# Design review: a minibinder against a DUF1883 protein

A tyrosine on one of the target's strands distinguished this site, offering the starting binder both backbone hydrogen bonds and a surface to pack against. The target was a bacterial DUF1883 domain-containing protein, and the binder was 91 residues long. Every structure and binding outcome described here was computed, not measured.

Target sequence: MQFQQYDLGFVQQGSAAEVVLSGNAANVLLLDSNNLNNYRAGRQFRYFGGYVKSSPVRIPIPSSGNWHVVIDLGGMHGSVRTSVRLVN

Starting binder: MLPEEVRAKVLELAKELEIDKNADVFVGDIVINLARRPLPPDDPVDNNYGSFFLISIFRDIDGKEFIAGPGLGELTSEEAADRAAELYKAQ

Here is the predicted structure of the unmutated complex.
Amino acid sequence: MQFQQYDLGFVQQGSAAEVVLSGNAANVLLLDSNNLNNYRAGRQFRYFGGYVKSSPVRIPIPSSGNWHVVIDLGGMHGSVRTSVRLVN
Amino acid sequence: MLPEEVRAKVLELAKELEIDKNADVFVGDIVINLARRPLPPDDPVDNNYGSFFLISIFRDIDGKEFIAGPGLGELTSEEAADRAAELYKAQ
Repeated sequence: MQFQQYDLGFVQQGSAAEVVLSGNAANVLLLDSNNLNNYRAGRQFRYFGGYVKSSPVRIPIPSSGNWHVVIDLGGMHGSVRTSVRLVN
Repeated sequence: MLPEEVRAKVLELAKELEIDKNADVFVGDIVINLARRPLPPDDPVDNNYGSFFLISIFRDIDGKEFIAGPGLGELTSEEAADRAAELYKAQ
């Protein structure tokens, strides 16, 4: 509704998340699990990435760990279609 | 440009930015993006914040943007301006 989430599971540093958007621009947020919890709770959170106007975009995984991608439309009713995959 | 000047530009932009909009501040090939979002609804919503800001900084190289972290979300306008200056200084 306000966002889409992709659980990447455990990811080794050296990978990147490749995000494809079709339709609207969006905030593409790479979050570790703690900061996903902060995001969901409306608390301050750290993220990697940002506003994406064109795709594909690749966001390097900054460290090994459990990572998620959130695609956040800012409350816009969207026809944005998304895909996320890990790439080397 | 000085980090204080970046702060002032971001703060001015935050005063005018509509909820659910994004805007860019260009400093040479550096782009500072400010997004304004409605606060998530929750049951005990008795605060004076109707919205919050996301801030990101990236470099526009050869007309291609790339996303650079880190960002910090759930910021007030002043926190976003401070964060933008902080990120710019680190470049």

That tyrosine, target Tyr47, paired with binder Gly71, while target Phe45 paired with binder Gly73. Each trial mutated the incumbent, meaning the best binder so far, and only predicted improvements were carried forward.

## The paired strands and adjoining loops

Trial 1 combined p.Asn22Val, p.Ala35Met and p.Gly73Ile, and computed binding was weaker. Binder Asn22 had rested on target Tyr51, and Ala35 had grazed target Asn27. No reliable pose emerged, so crowding of the strand pairing by Ile73 was only a possibility.

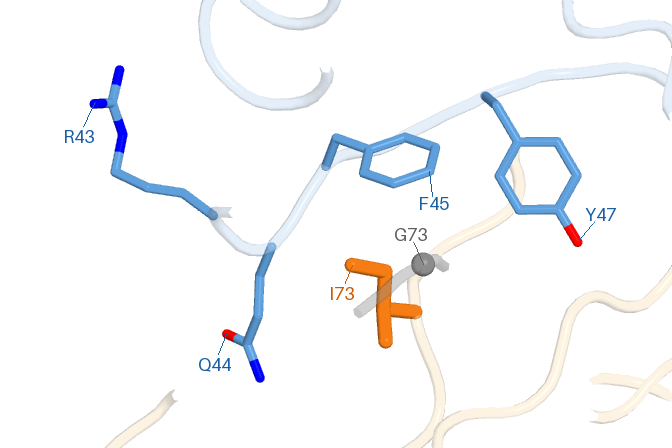
p.Gly73Ile near target Arg43, Gln44, Phe45 and Tyr47, with the old residue gray, the new orange and the target blue. Dashes in these pictures mark polar contacts in a single prediction; the discussion ignores those that don't recur across predictions.

In trial 2, the p.Asp43Ala, p.Ile55Val and p.Leu72Tyr variant was predicted to associate far more readily and became the incumbent. Binder Val55 kept the backbone bond to target Tyr47, Tyr72 still lay against target Arg46, and loop position 43 had no steady partner. An aromatic ring may suit arginine, but no mutation was tested alone.

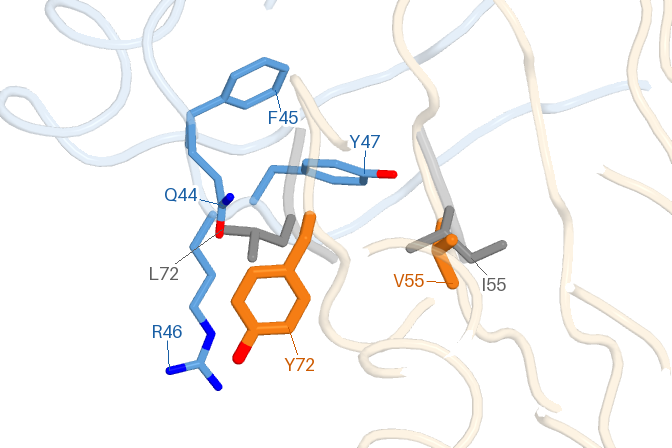
p.Leu72Tyr and p.Ile55Val beside target Gln44 through Tyr47.

Under trial 3's p.Phe66Tyr and p.Gly71Ser, modelled binding was far worse. The original binder residues had made backbone bonds to target Arg58 and Tyr47, respectively. The variant could not be placed reliably; serine may have needed room that glycine did not.

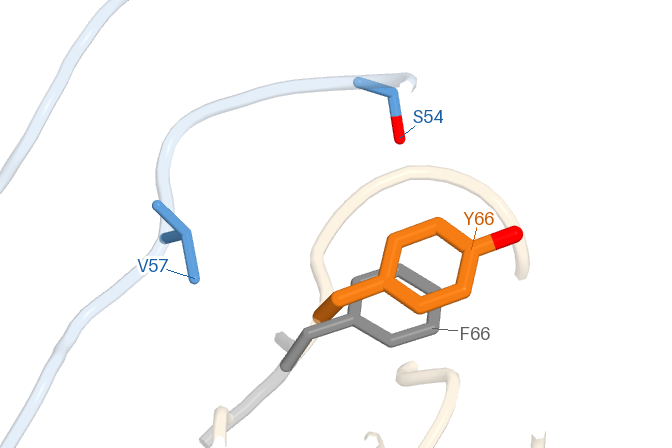
p.Phe66Tyr near target Ser54 and Val57.

Predicted affinity after trial 4's p.Val55Met, p.Glu65Gln and p.Gly69Phe stood far below the incumbent's. Binder Val55 and Gly69 had made backbone bonds to target Tyr47 and Gly49, and Glu65 a salt bridge to target Arg58. Without a dependable pose, added bulk and lost charge both remained plausible causes.

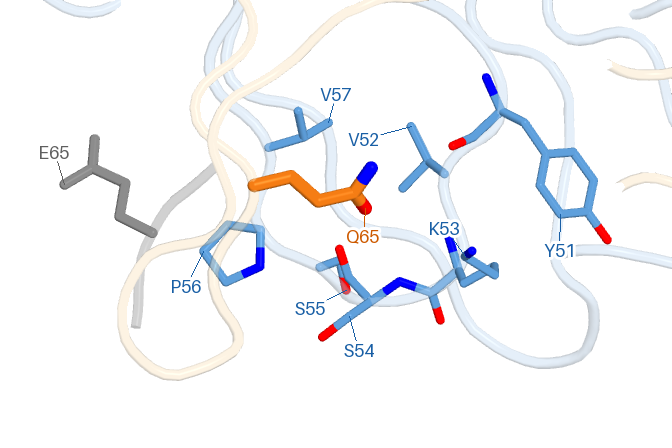
p.Glu65Gln laid onto the earlier pose, near target Tyr51 through Val57.

Trial 5's p.Phe26Arg and p.Ala68His mutant honestly looked like a large predicted improvement and became the incumbent. Binder Ala68 had touched target Gly49, Arg58 and Ile59, yet neither new residue held a steady contact. The pose shifted, bringing binder Pro40 and Phe52 onto target Tyr39. Contacts at the mutated positions did not explain the gain.

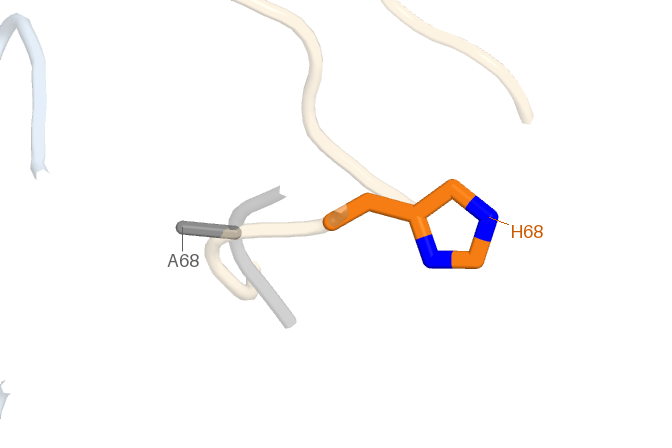
p.Ala68His, with the old binder laid onto the new pose.

## The charged flanks and the target's turn

Trial 6 paired p.Arg37Lys with p.Glu79Tyr, and computed binding was essentially unaltered. On the binder's second strand, Lys37 preserved the salt bridge to target Asp72, suggesting that either positive side chain could serve. Helix position 79 lost only a glancing contact with target Gln44.

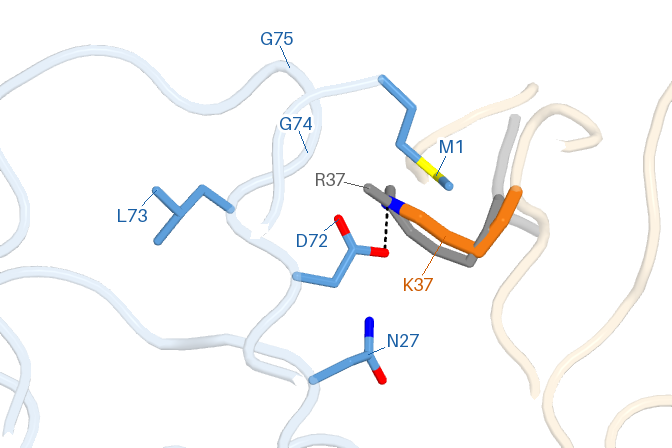
p.Arg37Lys near target Asn27, Asp72 and Gly74.

In trial 7, the p.Asp24Ile and p.Glu74Lys variant was predicted to associate far less readily. Binder position 24 lost its faint contact with target Lys53. Lys74 traded glutamate's hydrogen bond to target Gln44 for packing on target Gly42, Arg43 and Phe45. The two effects could not be separated.

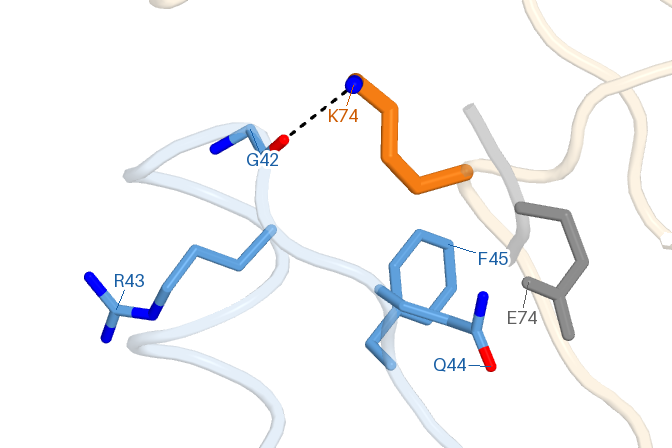
p.Glu74Lys beside target Gly42 through Phe45.

Under trial 8's p.Ala43Lys and p.Asn48His, modelled binding was worse. These binder loop positions at most brushed the target around Gly42, before or after. The cost may have been indirect, since binder Pro40 and Phe52 both left target Tyr39.

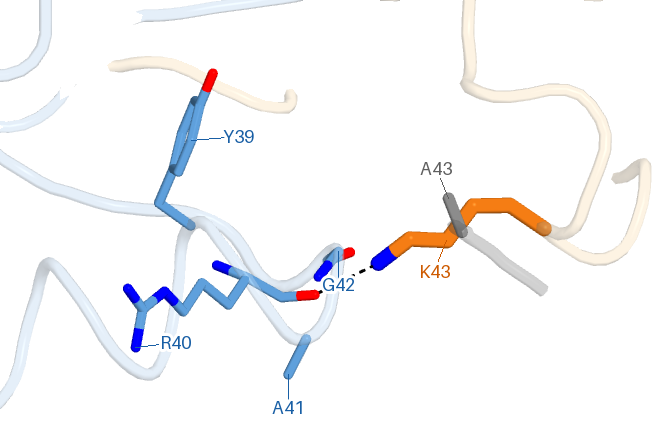
p.Ala43Lys near target Tyr39 through Gly42, with the old binder laid onto the new pose.

Predicted affinity after trial 9's p.Pro38Thr, p.Pro40Gln and p.Ser56Met fell far below the incumbent's. In a shifted pose, binder position 38 moved from target Gln2 to Gly75, and position 40 lost its packing on target Tyr39 and Arg40. Met56 replaced a hydrogen bond to target Tyr47 with packing. Removing two prolines may also have loosened the binder.

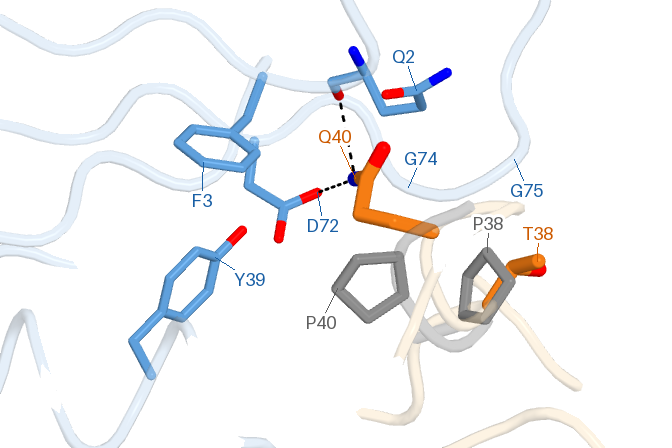
p.Pro40Gln and p.Pro38Thr near target Gln2, Tyr39 and Gly75, with the old binder laid onto the new pose.

Trial 10's p.Tyr72Val and p.Leu75Tyr mutant looked like a wash in the predictions. Binder Val72 still met target Arg46, while Tyr75 kept target Arg43 and added Gly42. A ring at binder position 72 therefore seemed dispensable, at least alongside Tyr75.

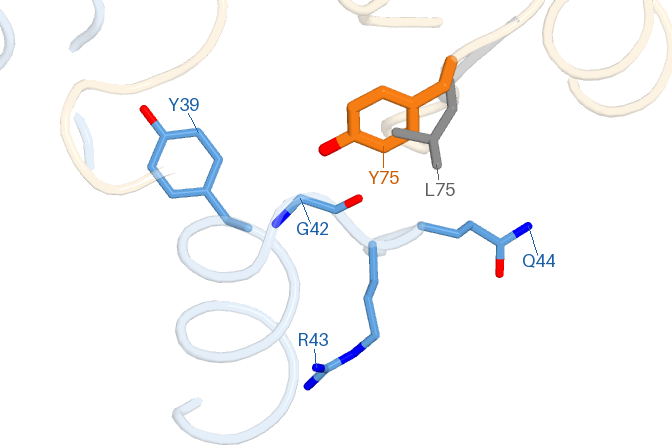
p.Leu75Tyr near target Tyr39, Gly42, Arg43 and Gln44.

## The binder's sheet, around target Tyr51 and Lys53

Trial 11 introduced p.Asn22His and p.Asn48Asp, and computed binding was about the same. Binder His22 stayed against target Tyr51 and added a hydrogen bond to it, while loop position 48 lost a marginal contact with target Gly42. The extra bond brought no evident net benefit.

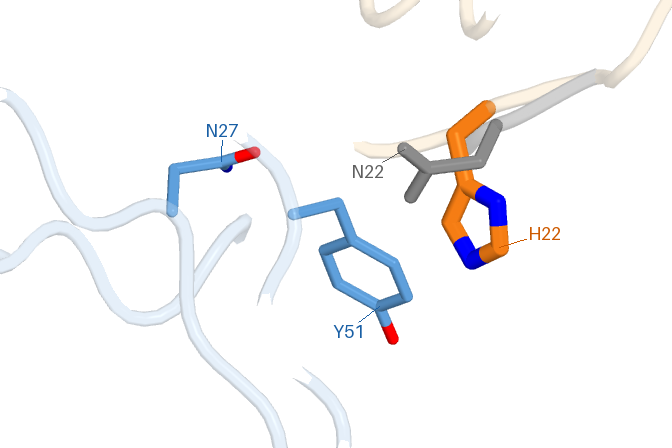
p.Asn22His beside target Asn27 and Tyr51.

In trial 12, the p.Asp20His, p.Asn22Gln and p.Asp24Tyr variant was expected to associate less readily. On the binder's first strand, His20 reached target Gln2, while Gln22 and Tyr24 gained hydrogen bonds to target Asn27 and Tyr51. Losses elsewhere, including binder Val55's bond to target Tyr47, may have outweighed these gains.

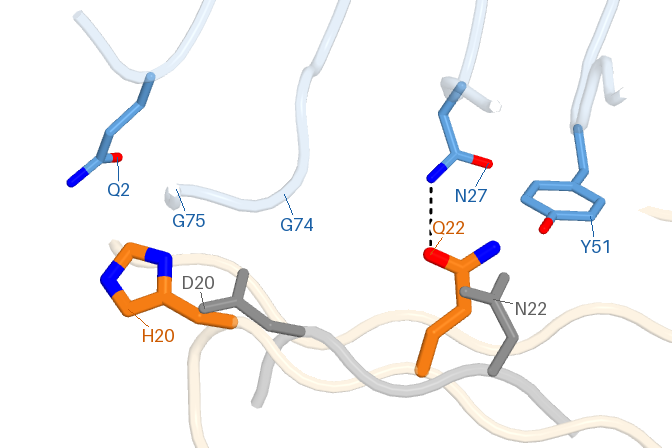
p.Asp20His and p.Asn22Gln near target Gln2, Asn27 and Tyr51.

Under trial 13's p.Phe58Ser and p.Glu74Arg, modelled binding was better, giving a new incumbent. Binder Ser58 gave up phenylalanine's packing on target Gly50 and Tyr51, while binder Ile67 and Asn33 gained contacts there. Arg74 exchanged a hydrogen bond with target Gln44 for one to the target's Gly42 backbone, and lay along its Arg43 and Phe45. Arginine's reach and hydrogen-bond donors plausibly suited this turn, though either mutation could have helped.

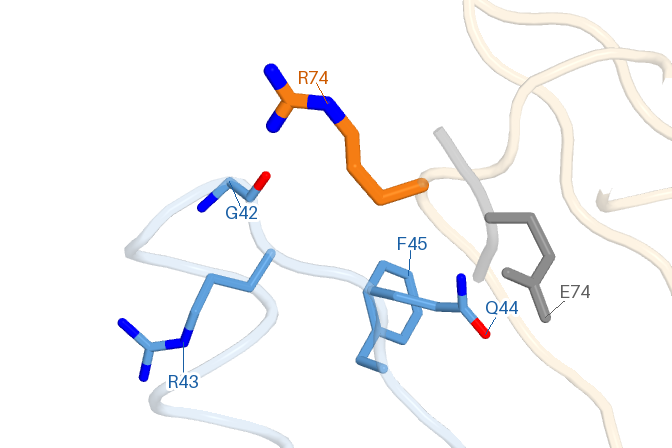
p.Glu74Arg beside target Gly42 through Phe45.

Predicted affinity after trial 14's p.Asp24Gln and p.Val55Leu stood far below the incumbent's. Binder Asp24 had formed a salt bridge with target Lys53, which neutral glutamine only grazed. Leu55, like valine, scarcely met target Tyr47, but neighbouring binder Leu54 lost target Leu29 and Tyr47. Both charge and packing may have mattered.

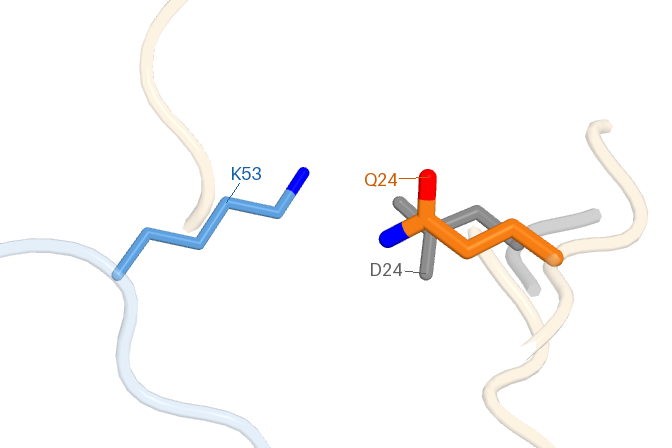
p.Asp24Gln beside target Lys53.

Trial 15's p.Asn22His and p.Ile67Leu mutant looked like a predicted step backward. Binder His22 lacked the hydrogen bond that asparagine now made to target Asn27. Loop residue Ile67 had spanned target Gly49 through Val52, whereas leucine reached only Gly49. Histidine's earlier tolerance pointed toward leucine as the cause, although the background had changed.

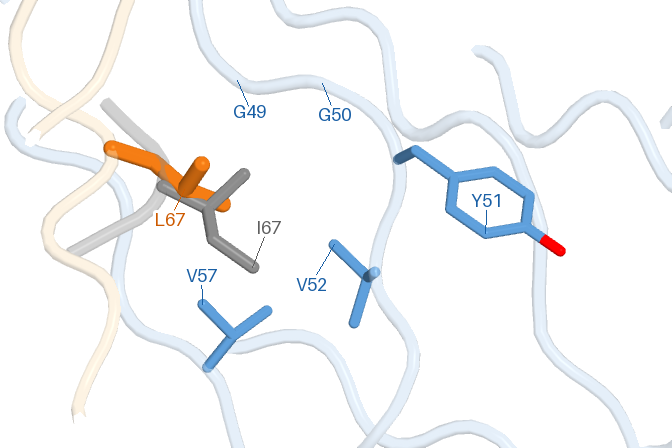
p.Ile67Leu near target Gly49 through Val52.

## The binder's fifth strand and its surroundings

Trial 16 combined p.Tyr72Phe, p.Gly73Ala and p.Arg74Gln, and computed binding was far weaker. Binder Phe72 lacked tyrosine's hydrogen bond to target Arg46, and Gln74 bonded to target Gln44 instead of Gly42. Ala73 stayed paired with target Phe45, but the pose shifted, perhaps to accommodate the added methyl group.

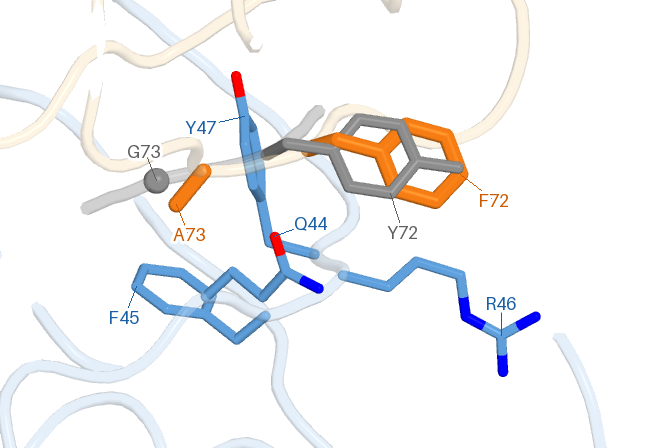
p.Tyr72Phe and p.Gly73Ala beside target Gln44 through Tyr47.

In trial 17, the p.Arg74Leu and p.Glu79Ile variant was predicted to associate less readily. Binder Leu74 retained the packing but lost the hydrogen bond to target Gly42. That loss seemed the likelier cause, since binder position 79 merely skimmed target Gln44 in both designs.

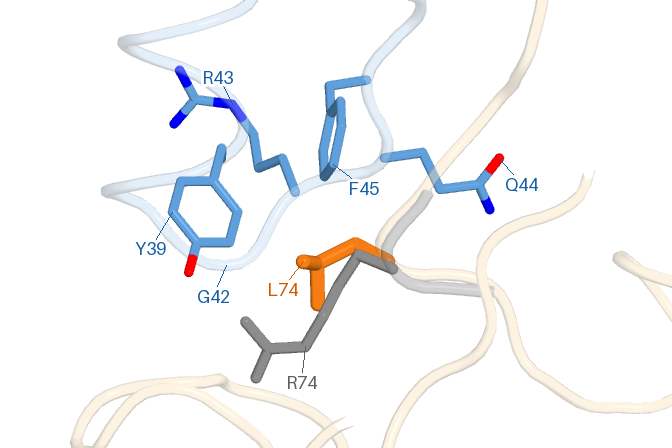
p.Arg74Leu near target Tyr39, Gly42, Arg43 and Phe45.

Under trial 18's p.Asp24Leu, p.Tyr72Asp and p.Arg83Val, modelled binding was far worse. Binder Asp72 replaced tyrosine's contacts to target Arg46 with a salt bridge. This apparently could not offset losing both the bridge from position 24 to target Lys53 and the hydrogen bond from helix position 83 to target Gln44.

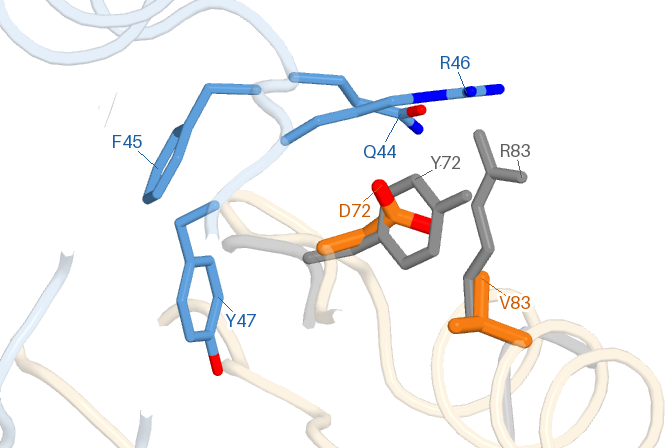
p.Tyr72Asp and p.Arg83Val near target Gln44 through Tyr47.

Predicted affinity after trial 19's p.Arg37Ala, p.Leu54Tyr and p.Gly69Asn stood far below the incumbent's. Binder Ala37 lost the salt bridge to target Asp72, Tyr54 lost target Leu29, and Asn69 lost the backbone pairing with target Gly49. Any of these could have contributed.

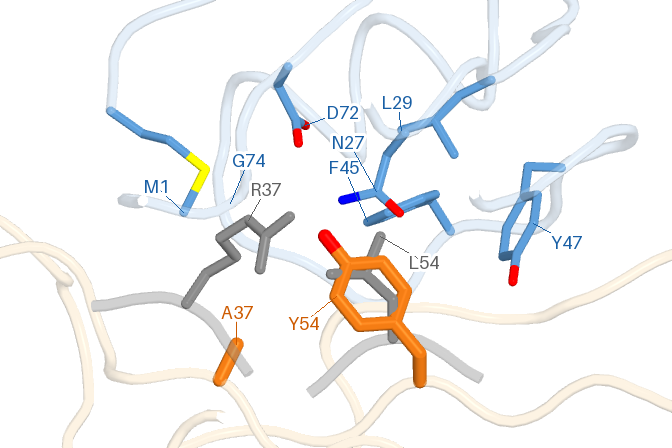
p.Leu54Tyr and p.Arg37Ala near target Leu29, Phe45, Tyr47 and Asp72.

## The whole interface

The best design came from trial 13 and was predicted to bind far better than the start. It carried p.Phe26Arg, p.Asp43Ala, p.Ile55Val, p.Phe58Ser, p.Ala68His, p.Leu72Tyr and p.Glu74Arg.

Final binder: MLPEEVRAKVLELAKELEIDKNADVRVGDIVINLARRPLPPDAPVDNNYGSFFLVSISRDIDGKEFIHGPGYGRLTSEEAADRAAELYKAQ

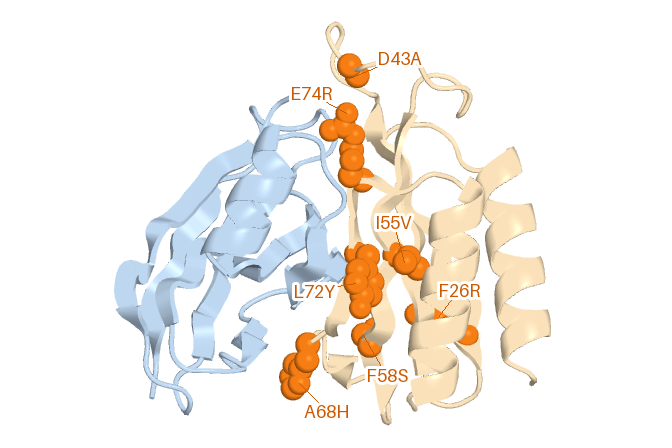
The final complex, with the target pale blue, the binder pale orange and side chains that differ from the start as orange spheres.

The predictions favored a binder strand paired with target Gly49, Tyr47 and Phe45 through glycines at 69, 71 and 73. Every variant replacing one of these fared worse, though always alongside other mutations. Nearby, they favored binder Leu54 against target Leu29, Phe45 and Tyr47, Ile67 along target Gly49 through Val52, and a compact valine at 55.

Around the edges, they favored binder Asp24 facing target Lys53, a positive side chain at 37 facing target Asp72, and arginine at 74 reaching the target's Gly42 backbone. Tyrosine at 72 suited target Arg46, although valine was tolerated in one combination. The predictions argued against side chains at the paired glycines, longer residues at 55, removal of the flanking charges, and new contacts bought at the expense of existing ones.